# Fitting a nanobody to a Demequina cysteine-rich secretory protein

An exposed strand edge poses a particular chemical problem. Its backbone offers hydrogen bonds to almost any extended peptide, yet a binder must also fit its side chains among the polar, charged and hydrophobic groups on either side. Here the edge, flanked by helices and loops, belonged to a cysteine-rich secretory protein family protein from Demequina, and the binder was a nanobody. All structures and binding changes came from computation, and none was measured.

Target sequence: MLRRLAGLVATAALLAGCSSTPPPPDELAQEMFDLANEERVAQGVEPVEWSDCLEEKAADRAEPFIDDPDLEHETLMSSCHEGAKAGENLARSNLSAAEVVEAWMNSAGHRANLLDADFTIGAVTCVLADPGPEGEDSGMRACSFLYEGESPE

Starting nanobody: QVQLQESGGGLVQPGGSLRLSCAASGRTSDDFTDGWFRQAPGKGREFVASINGIDGSTDYTDSVKGRFTISRDNAKNTMYLQMNNLKPEDTATYYCARLDFYDYENTYGLTIHWGQGTQVTVSS

Backbone model:
Amino acid sequence: MLRRLAGLVATAALLAGCSSTPPPPDELAQEMFDLANEERVAQGVEPVEWSDCLEEKAADRAEPFIDDPDLEHETLMSSCHEGAKAGENLARSNLSAAEVVEAWMNSAGHRANLLDADFTIGAVTCVLADPGPEGEDSGMRACSFLYEGESPE
Amino acid sequence: QVQLQESGGGLVQPGGSLRLSCAASGRTSDDFTDGWFRQAPGKGREFVASINGIDGSTDYTDSVKGRFTISRDNAKNTMYLQMNNLKPEDTATYYCARLDFYDYENTYGLTIHWGQGTQVTVSS
């Protein structure tokens, strides 16, 4: 299953022959959030509610990747719902929101987070990555999609 | 950081052949898929072919099936695109890419890395 997921997903999405440049980071983030919730509903899972708290935390998770393409991260801990289950899907790419969500759905770990019924809130933050020498938009985005469940008791 | 460098592009007549190479260097995960994309002037970037780094499975866009073959030399960390029976509509800048997947506990990462591109021109 895992062996073919990324290739098949990237293949299908890019055959639509579409965008060479993703939208601005805030629009990309909202699109990813909406598409992830559409996928949750399609799979019989309740959508997550947008959390301004998680949005701020997602910014902190995405910012280290502005100039660093290696995805080495500190361990994720819940921060908005004390003691809650937490999860994170990251993407550093110039792909569209649809292409990223499709790639996540075809990766066992990303899919498990995206479809976890225990999560009740979420948020996405995207930032510009690999800026040109004068801060030009290269098309690369670093995005963090954070999820949390409910605090125990 | 993963770095990708394409080579092998050029000018060729219709019906001809070219072989593109993409040499990868730097750190990468064990879970990746390599691919070729192309972009003609005034058009969006289009998927051409991919090869999974774990099981070697391949995929191709319909317009190149039977003409293009993607392969990998793991010892050289290099991917190839053999392009046969080239047509004018294959004219584009060809980019190699690597889609890396990472996992760290409850965090799952996806990173795409791009080469700088190599020009293929099919013209009589």
């Amino acid at each position: 299953m895992l062996r073919r997921l990324a290739g098949l997903v990237a293949t299908a999405a890019l055959l639509a022959g579409c965008s060479s440049t993703p939208p601005p980071p805030d629009e990309l983030a909202q699109e990813m959030f909406d598409l992830a919730n559409e996928e949750r509903v399609a799979q019989g899972v309740e959508p997550v509610e947008w959390s301004d708290c998680l949005e701020e935390k997602a910014a902190d998770r995405a910012e280290p990747f502005i100039d660093d393409p290696d995805l080495e991260h500190e361990t994720l801990m819940s921060s908005c719902h004390e003691g809650a289950k937490a999860g994170e899907n990251l993407a550093r790419s110039n792909l569209s929101a649809a292409e990223v969500v499709e790639a996540w759905m075809n990766s066992a770990g990303h899919r498990a987070n995206l479809l976890d019924a225990d999560f009740t809130i979420g948020a996405v933050t995207c930032v510009l990555a690999d800026p040109g020498p004068e801060g030009e938009d290269s098309g690369m985005r670093a995005c963090s999609f954070l999820y949390e469940g409910e605090s125990p008791e | 950081q993963v770095q990708l460098q394409e080579s092998g592009g050029g000018l060729v007549q219709p019906g001809g052949s070219l072989r593109l190479s993409c040499a990868a260097s730097g750190r990468t995960s064990d879970d990746f898929t390599d691919g070729w994309f192309r972009q003609a002037p005034g058009k969006g970037r289009e998927f051409v072919a991919s090869i999974n780094g774990i099981d070697g499975s391949t995929d191709y866009t319909d317009s190149v099936k039977g003409r293009f073959t993607i392969s990998r030399d793991n010892a050289k960390n290099t991917m190839y695109l053999q392009m046969n029976n080239l047509k004018p509509e294959d004219t584009a800048t060809y980019y190699c890419a690597r889609l890396d997947f990472y996992d760290y506990e409850n965090t799952y990462g996806l990173t795409i890395h791009w080469g700088q591109g190599t020009q293929v021109t099919v013209s009589s």

Numbering is sequential along each chain, without an antibody scheme. In the starting model, the nanobody's third binding loop, CDR3, lay along the strand, where binder Asn106, Tyr108, Leu110 and Ile112 paired with the backbone of target Glu88, Leu90 and Arg92. Binder Thr107 hydrogen-bonded to target Arg61 and Glu88, while CDR2 touched target Arg3. Each mutant was made from the working design, meaning the best one up to that point.

## Mutant 1

According to the prediction, the Asp55Ser, Ser57Pro and Gly109Ala mutant bound about as well as the starting design, which was retained. Binder Ala109 kept the backbone hydrogen bond to target His110 and added contact with target Leu90. In CDR2, Pro57 rested against target Arg4, while position 55 still had no steady partner. A methyl group apparently fitted at 109, although the combination brought no net gain.

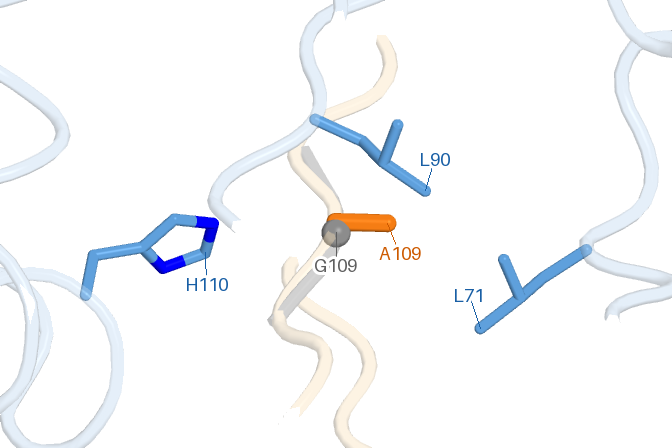
Gly109Ala, with the old residue in gray, the new in orange, and target Leu71, Leu90 and His110 in blue. In every panel, a dashed line is a polar contact in that particular model; the description keeps to bonds found in a majority of the models.

## Mutant 2

For Asn106Val with Leu110Met, predicted binding moved in neither direction, and neither substitution was kept. Binder Val106 lost the hydrogen bond to the target's Ala86 backbone but touched target Gly87. Binder Met110 exchanged contact with target Ala91 for Val100. Both retained their strand pairing, which probably explained the tolerance.

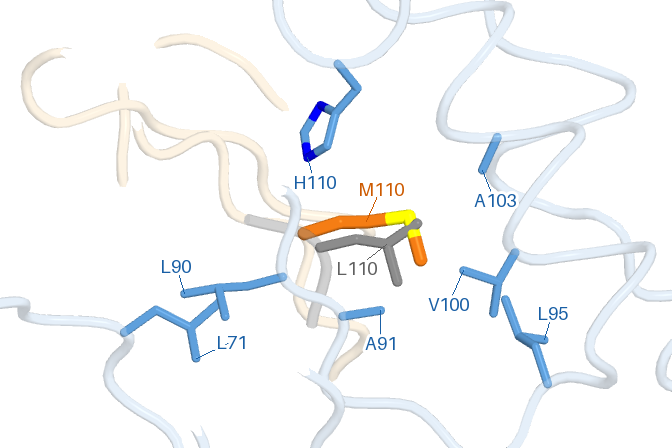
Leu110Met among target Leu90, Ala91, Val100 and Ala103.

## Mutant 3

Under Asp55Gln and Tyr104Lys, computed affinity held steady, and the working design stood. Binder Tyr104 had lain against target Leu71 and Glu72 and hydrogen-bonded to the Leu71 backbone, whereas lysine only grazed target His73. Binder Gln55 scarcely reached target Met1. A new salt bridge from binder Arg27 to target Asp70 may have offset the loss of the ring.

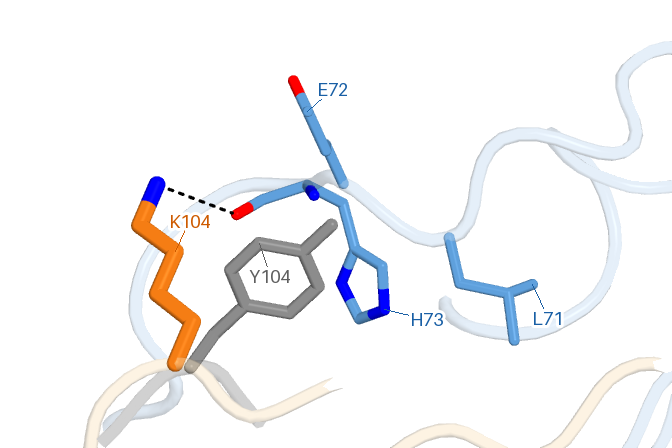
Tyr104Lys beside target Leu71, Glu72 and His73.

## Mutant 4

With Leu99Met and Asn106Thr, the binder's modelled hold was essentially unchanged, so both were set aside. Although the pose shifted, binder Thr106 reproduced asparagine's hydrogen bonds to target Ala86, Glu88 and Asn113, as another small polar residue might, while giving up contact with target Leu76. Binder Met99 only brushed target Leu95.

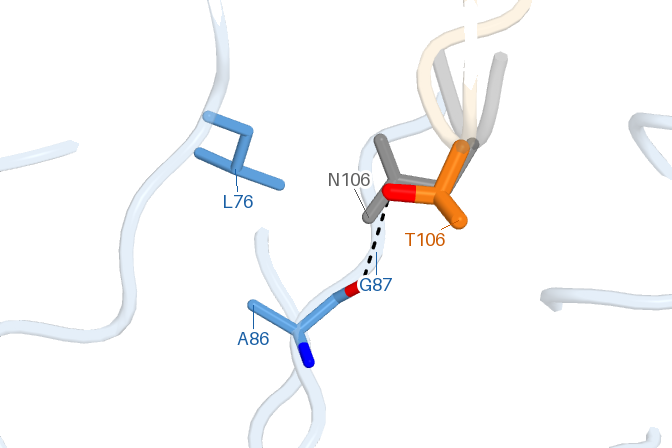
Asn106Thr near target Leu76, Ala86 and Gly87.

## Mutant 5

Introducing Ile54Ser and Tyr108Ile gave no real shift in predicted binding, and neither was adopted. Binder Ser54 lost contact with target Arg3. Binder Ile108 no longer reached target Asn113, but still paired with the strand and lay against target Gly109 and His110. The aromatic ring therefore seemed dispensable while the backbone stayed in place.

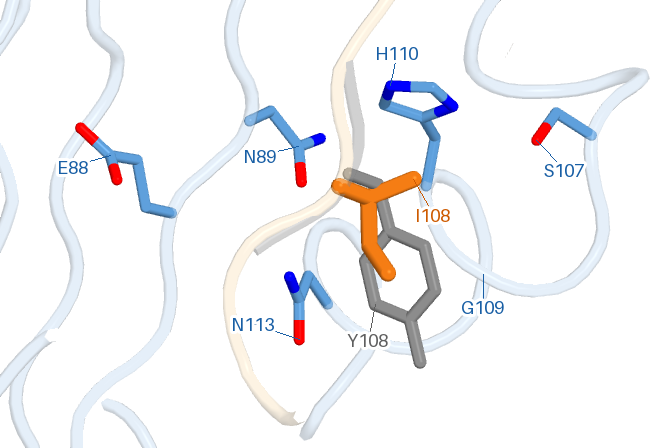
Tyr108Ile with target Glu88, Gly109, His110 and Asn113.

## Mutant 6

Against the working design, Thr33Ser with Asp59Asn was predicted to make an equivalent binder and was not carried forward. Neither position, in CDR1 and CDR2 respectively, had a lasting target contact before or after, so these conservative substitutions had little to disturb.

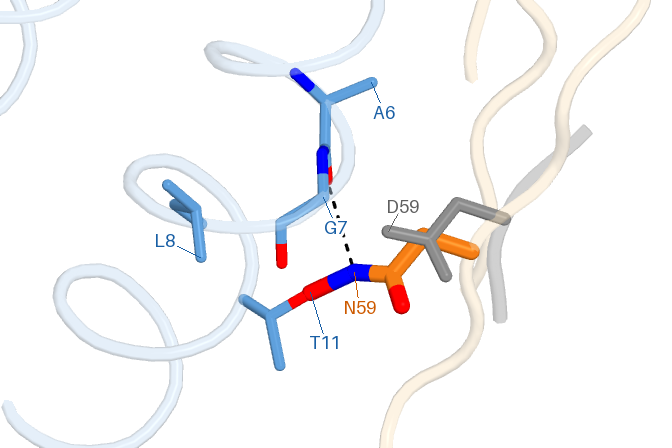
Asp59Asn with target Ala6, Gly7, Leu8 and Thr11.

## Mutant 7

The prediction had the Asn106Met and Thr107His mutant binding worse than the working design, and it was dropped. Binder Met106 kept its backbone bonds but lost asparagine's contacts with target Leu76 and Ala86. Binder His107 left threonine's partners, target Arg61, Glu88 and Leu90, for the target loop at His73, Thr75 and Leu76. The ring may have been too large for threonine's niche, though either substitution could have contributed.

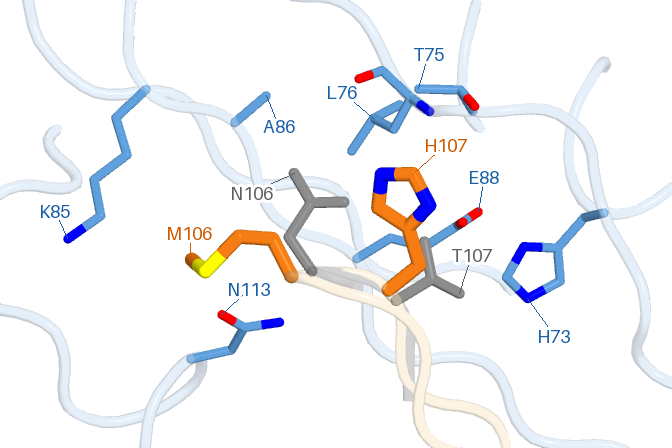
Thr107His and Asn106Met among target His73, Thr75, Leu76, Ala86 and Glu88.

## Mutant 8

For Asn52Asp with Ile112Leu, the direction of predicted binding was upward, and this became the working design. Binder Leu112 kept the pairing with target Arg92 and contact with Ser93 and Leu95, but lost target Met140. Binder Asp52 left target Arg3 and only skimmed Arg4.

Those local changes did not explain the gain. The pose also shifted, bringing binder Thr33 against target Leu5 and letting binder Glu105 hydrogen-bond to target Thr75, so the benefit may have come from overall seating.

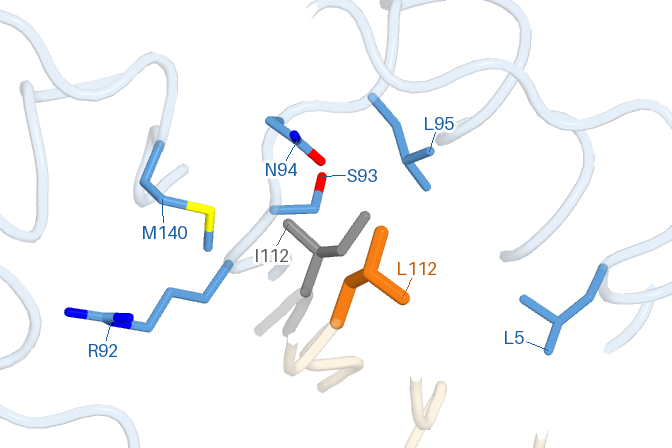
Ile112Leu beside target Arg92, Ser93, Leu95 and Met140.

## Mutant 9

Under Arg27His, Tyr104Asn and Glu105Gln, expected affinity stayed level, and none was kept. Binder position 27 lost a salt bridge to target Glu72, and 105 lost its hydrogen bond to target Thr75. Binder Asn104 gained one to the target's His73 backbone. These polar contacts with the flanking loop appeared to be exchangeable.

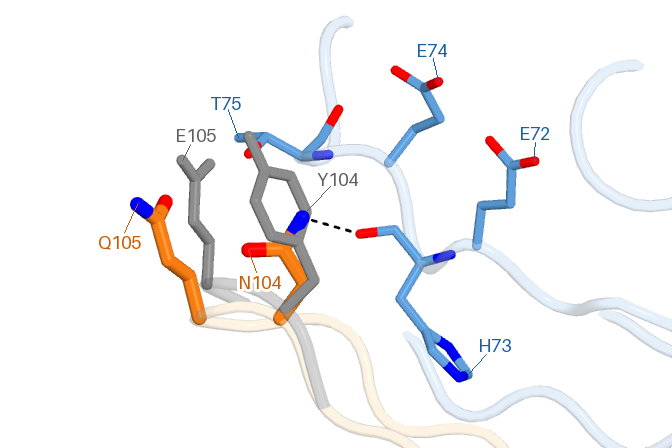
Tyr104Asn and Glu105Gln along target Glu72, His73, Glu74 and Thr75.

## Mutant 10

With Asp59Leu and Thr107Asn, the predicted hold loosened greatly, and the mutant was discarded. Binder Asn107 bonded to the target's Glu74 backbone, abandoning target Arg61, Glu88 and Leu90. Binder Leu59 met target Leu8, but the pose shifted and contacts with target Leu5 and Ala6 disappeared. As with histidine, a polar replacement failed to occupy threonine's niche, suggesting that its small, branched shape mattered, although Leu59 may have shared the blame.

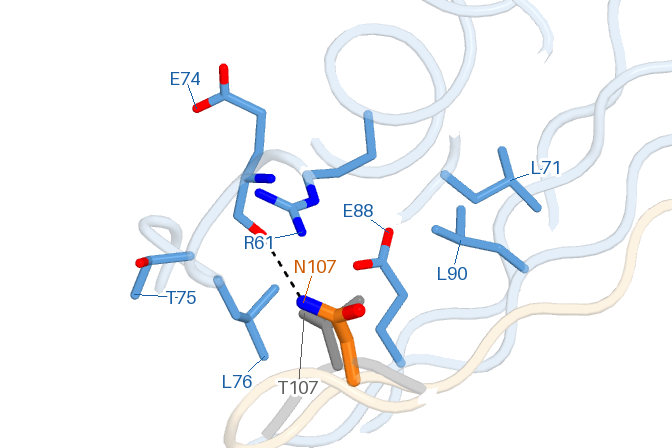
Thr107Asn with target Arg61, Glu74, Glu88 and Leu90.

## Mutant 11

Introducing Tyr104Leu, Asn106Val and Thr111Asn produced a decline in computed binding, so the working design stood. Binder Val106 traded hydrogen bonds to the target's Leu76 and Ala86 backbone for nonpolar contact. Binder Leu104 made only glancing contact, and Asn111 lay against target Arg92 as threonine had. Nearby hydrogen bonds to target Thr75 and Arg61 also vanished. Since valine had been tolerated in mutant 2, the accumulated losses were a likelier cause than valine alone.

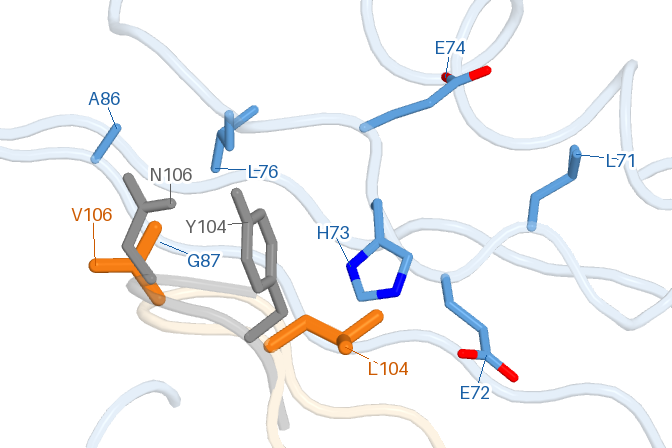
Asn106Val and Tyr104Leu near target Leu71, Leu76, Ala86 and Gly87.

## Mutant 12

Against the working design, Asp103Glu and Thr111Lys were predicted to make a better binder, and both were carried forward. Binder Lys111 kept contact with target Arg92, extended along target Phe65, and hydrogen-bonded to the target backbone at Phe65 and Asp68. Lysine plausibly suited this spot because its hydrocarbon stem could cover a ring while its amine reached carbonyls at a helix end.

Binder Glu103 hardly touched target Leu71, but its contribution was not separated out. Elsewhere, binder Asp52 gained a salt bridge to target Arg3.

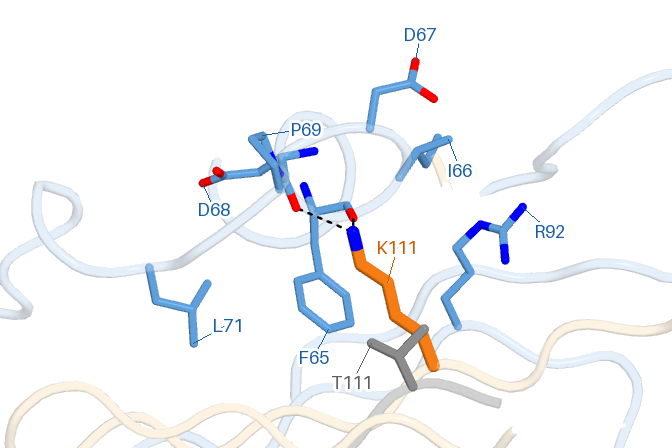
Thr111Lys with target Phe65, Asp68 and Arg92.

## Mutant 13

According to the model, the Asp30Ser, Tyr102Gly and Gly109Leu mutant bound far worse, and it was rejected. Removing the binder's Tyr102 ring erased its contacts with target Asp70 and Leu71, while binder Leu109 pressed against target Phe65 and Leu90. Binder position 30 remained out of contact. The pose shifted, and salt bridges to target Asp70 and Arg3 broke. Leucine may have crowded a space that had accepted alanine, or the new glycine may have left CDR3 too flexible.

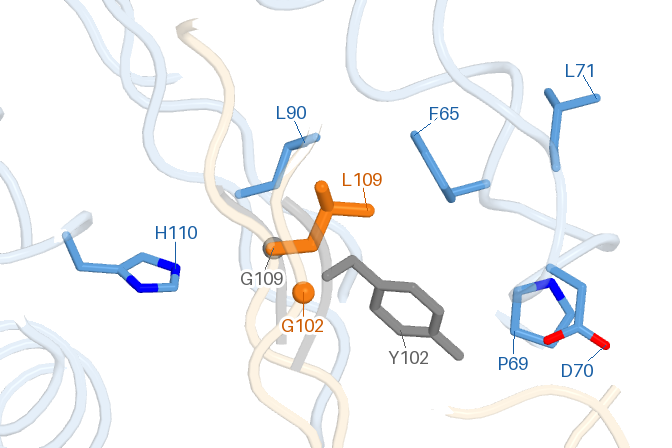
Gly109Leu and Tyr102Gly among target Phe65, Asp70, Leu71, Leu90 and His110.

## Mutant 14

For Tyr104Gly with Lys111Thr, predicted binding moved downward, and neither was retained. Binder Gly104 lost tyrosine's contacts along the target loop from Leu71 to Thr75. Binder Thr111 bonded to the target's Pro69 backbone but no longer reached Phe65 or Asp68. This supported a role for lysine's reach, without separating it from the effect of glycine at 104.

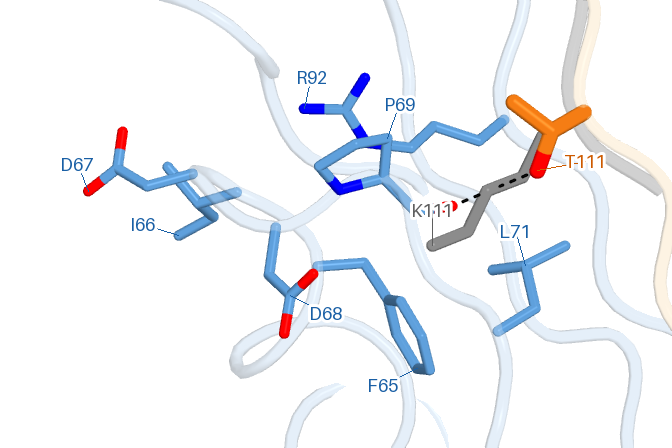
Lys111Thr beside target Phe65, Asp68, Pro69 and Arg92.

## Mutant 15

Under Leu110Arg and Leu112Glu, computed affinity fell sharply, and the working design kept its leucines. They had covered a largely nonpolar surface including target Ala91, Leu95, Ala103 and Trp104. The mutant took a different pose, with binder Arg110 pairing with target Glu88 and binder Glu112 with target Ala86. Arg110 also formed a salt bridge to Glu88, but sat near the like charge of target Arg61. The cost of burying charges probably drove CDR3 out of its original register.

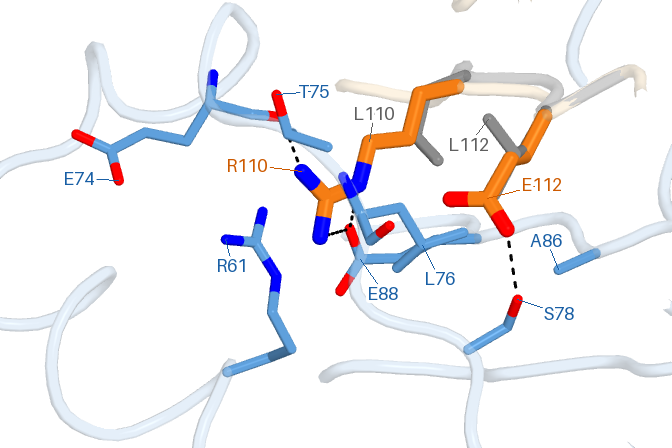
Leu110Arg and Leu112Glu near target Arg61, Ser78, Ala86 and Glu88, with the old binder overlaid on the new pose.

## Mutant 16

With Thr33Ile, Ser50Asp and Ser57Tyr, the modelled hold tightened, and all three entered the working design. Each faced the target's N-terminal segment. Binder Ile33 spread its contact from target Leu5 to Arg3 and Arg4, and binder Asp50 added a hydrogen bond to the Leu5 backbone. Binder Tyr57 lay against target Leu2 and Arg4, where serine had found no steady partner. Together they seemed to cradle this segment more fully, though none could be credited alone.

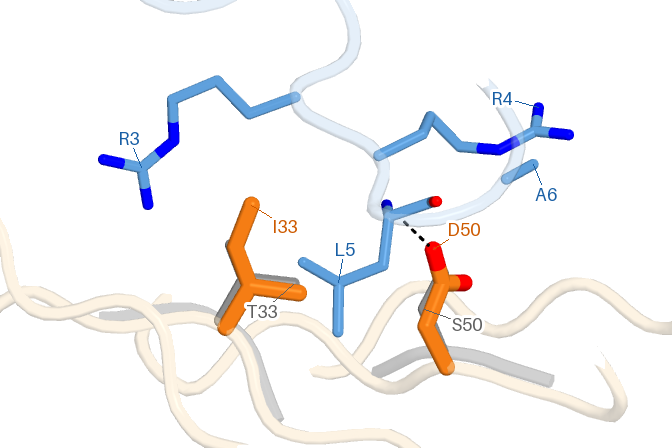
Thr33Ile and Ser50Asp with target Arg3, Arg4, Leu5 and Ala6.

## Mutant 17

Introducing Tyr57Lys, Phe101Tyr and Tyr108Arg left predicted binding about where it was, and they were not adopted. Binder Lys57 lost most of tyrosine's contact, while binder Tyr101 gained a hydrogen bond to the target's Ala103 backbone. Binder Arg108 preserved the strand pairing and bonded to the target's Gly109 backbone. Gains and losses may have cancelled.

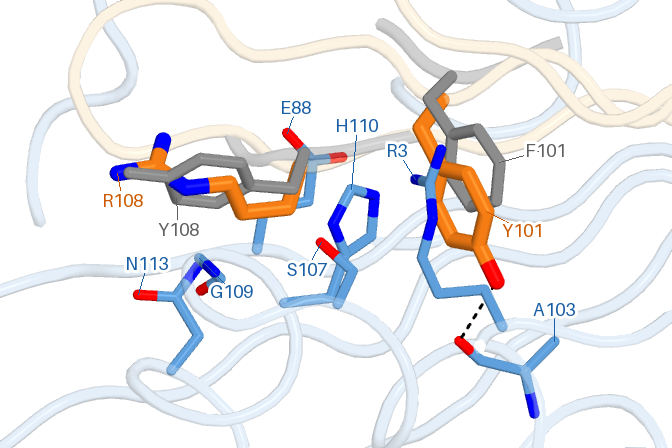
Tyr108Arg and Phe101Tyr among target Ala103, Ser107, Gly109 and His110.

## What this target wants from a binder

The best design overall was mutant 16, predicted to bind far better than the start, with a confidently modelled interface. It carried Thr33Ile, Ser50Asp, Asn52Asp, Ser57Tyr, Asp103Glu, Thr111Lys and Ile112Leu.

Final nanobody: QVQLQESGGGLVQPGGSLRLSCAASGRTSDDFIDGWFRQAPGKGREFVADIDGIDGYTDYTDSVKGRFTISRDNAKNTMYLQMNNLKPEDTATYYCARLDFYEYENTYGLKLHWGQGTQVTVSS

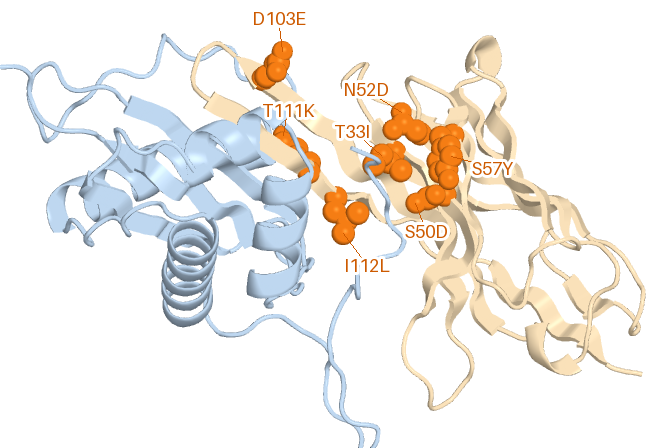
The final complex, with the target in pale blue, the binder in pale orange, and side chains that differ from the start as orange spheres.

The predictions favored a CDR3 whose residues 106 to 112 paired with the target strand from Glu88 to Arg92. Because substitutions came in groups, the side-chain preferences were inferences. They pointed to threonine at binder 107, beside target Glu88 and Leu90, and glycine or alanine at binder 109. Hydrophobic residues suited binder 110 and 112, and lysine at 111 could reach the target backbone at Phe65 and Asp68. Binder 108 accepted quite varied side chains, while 104 and 106 tolerated some replacements, depending on context.

The predictions also favored a second surface around target Leu2 to Ala6. There, binder Ile33 and Tyr57 supplied nonpolar bulk, Asp50 bonded to the target backbone, and binder Asp31, Asp52 and Asp59 met the charges of target Arg3 and Arg4.

The changes to avoid, judging from the mutants with poorer predicted binding, were larger residues in place of binder Thr107, bulk at 109, glycine in place of the tyrosines at 102 and 104, and charges at 110 and 112.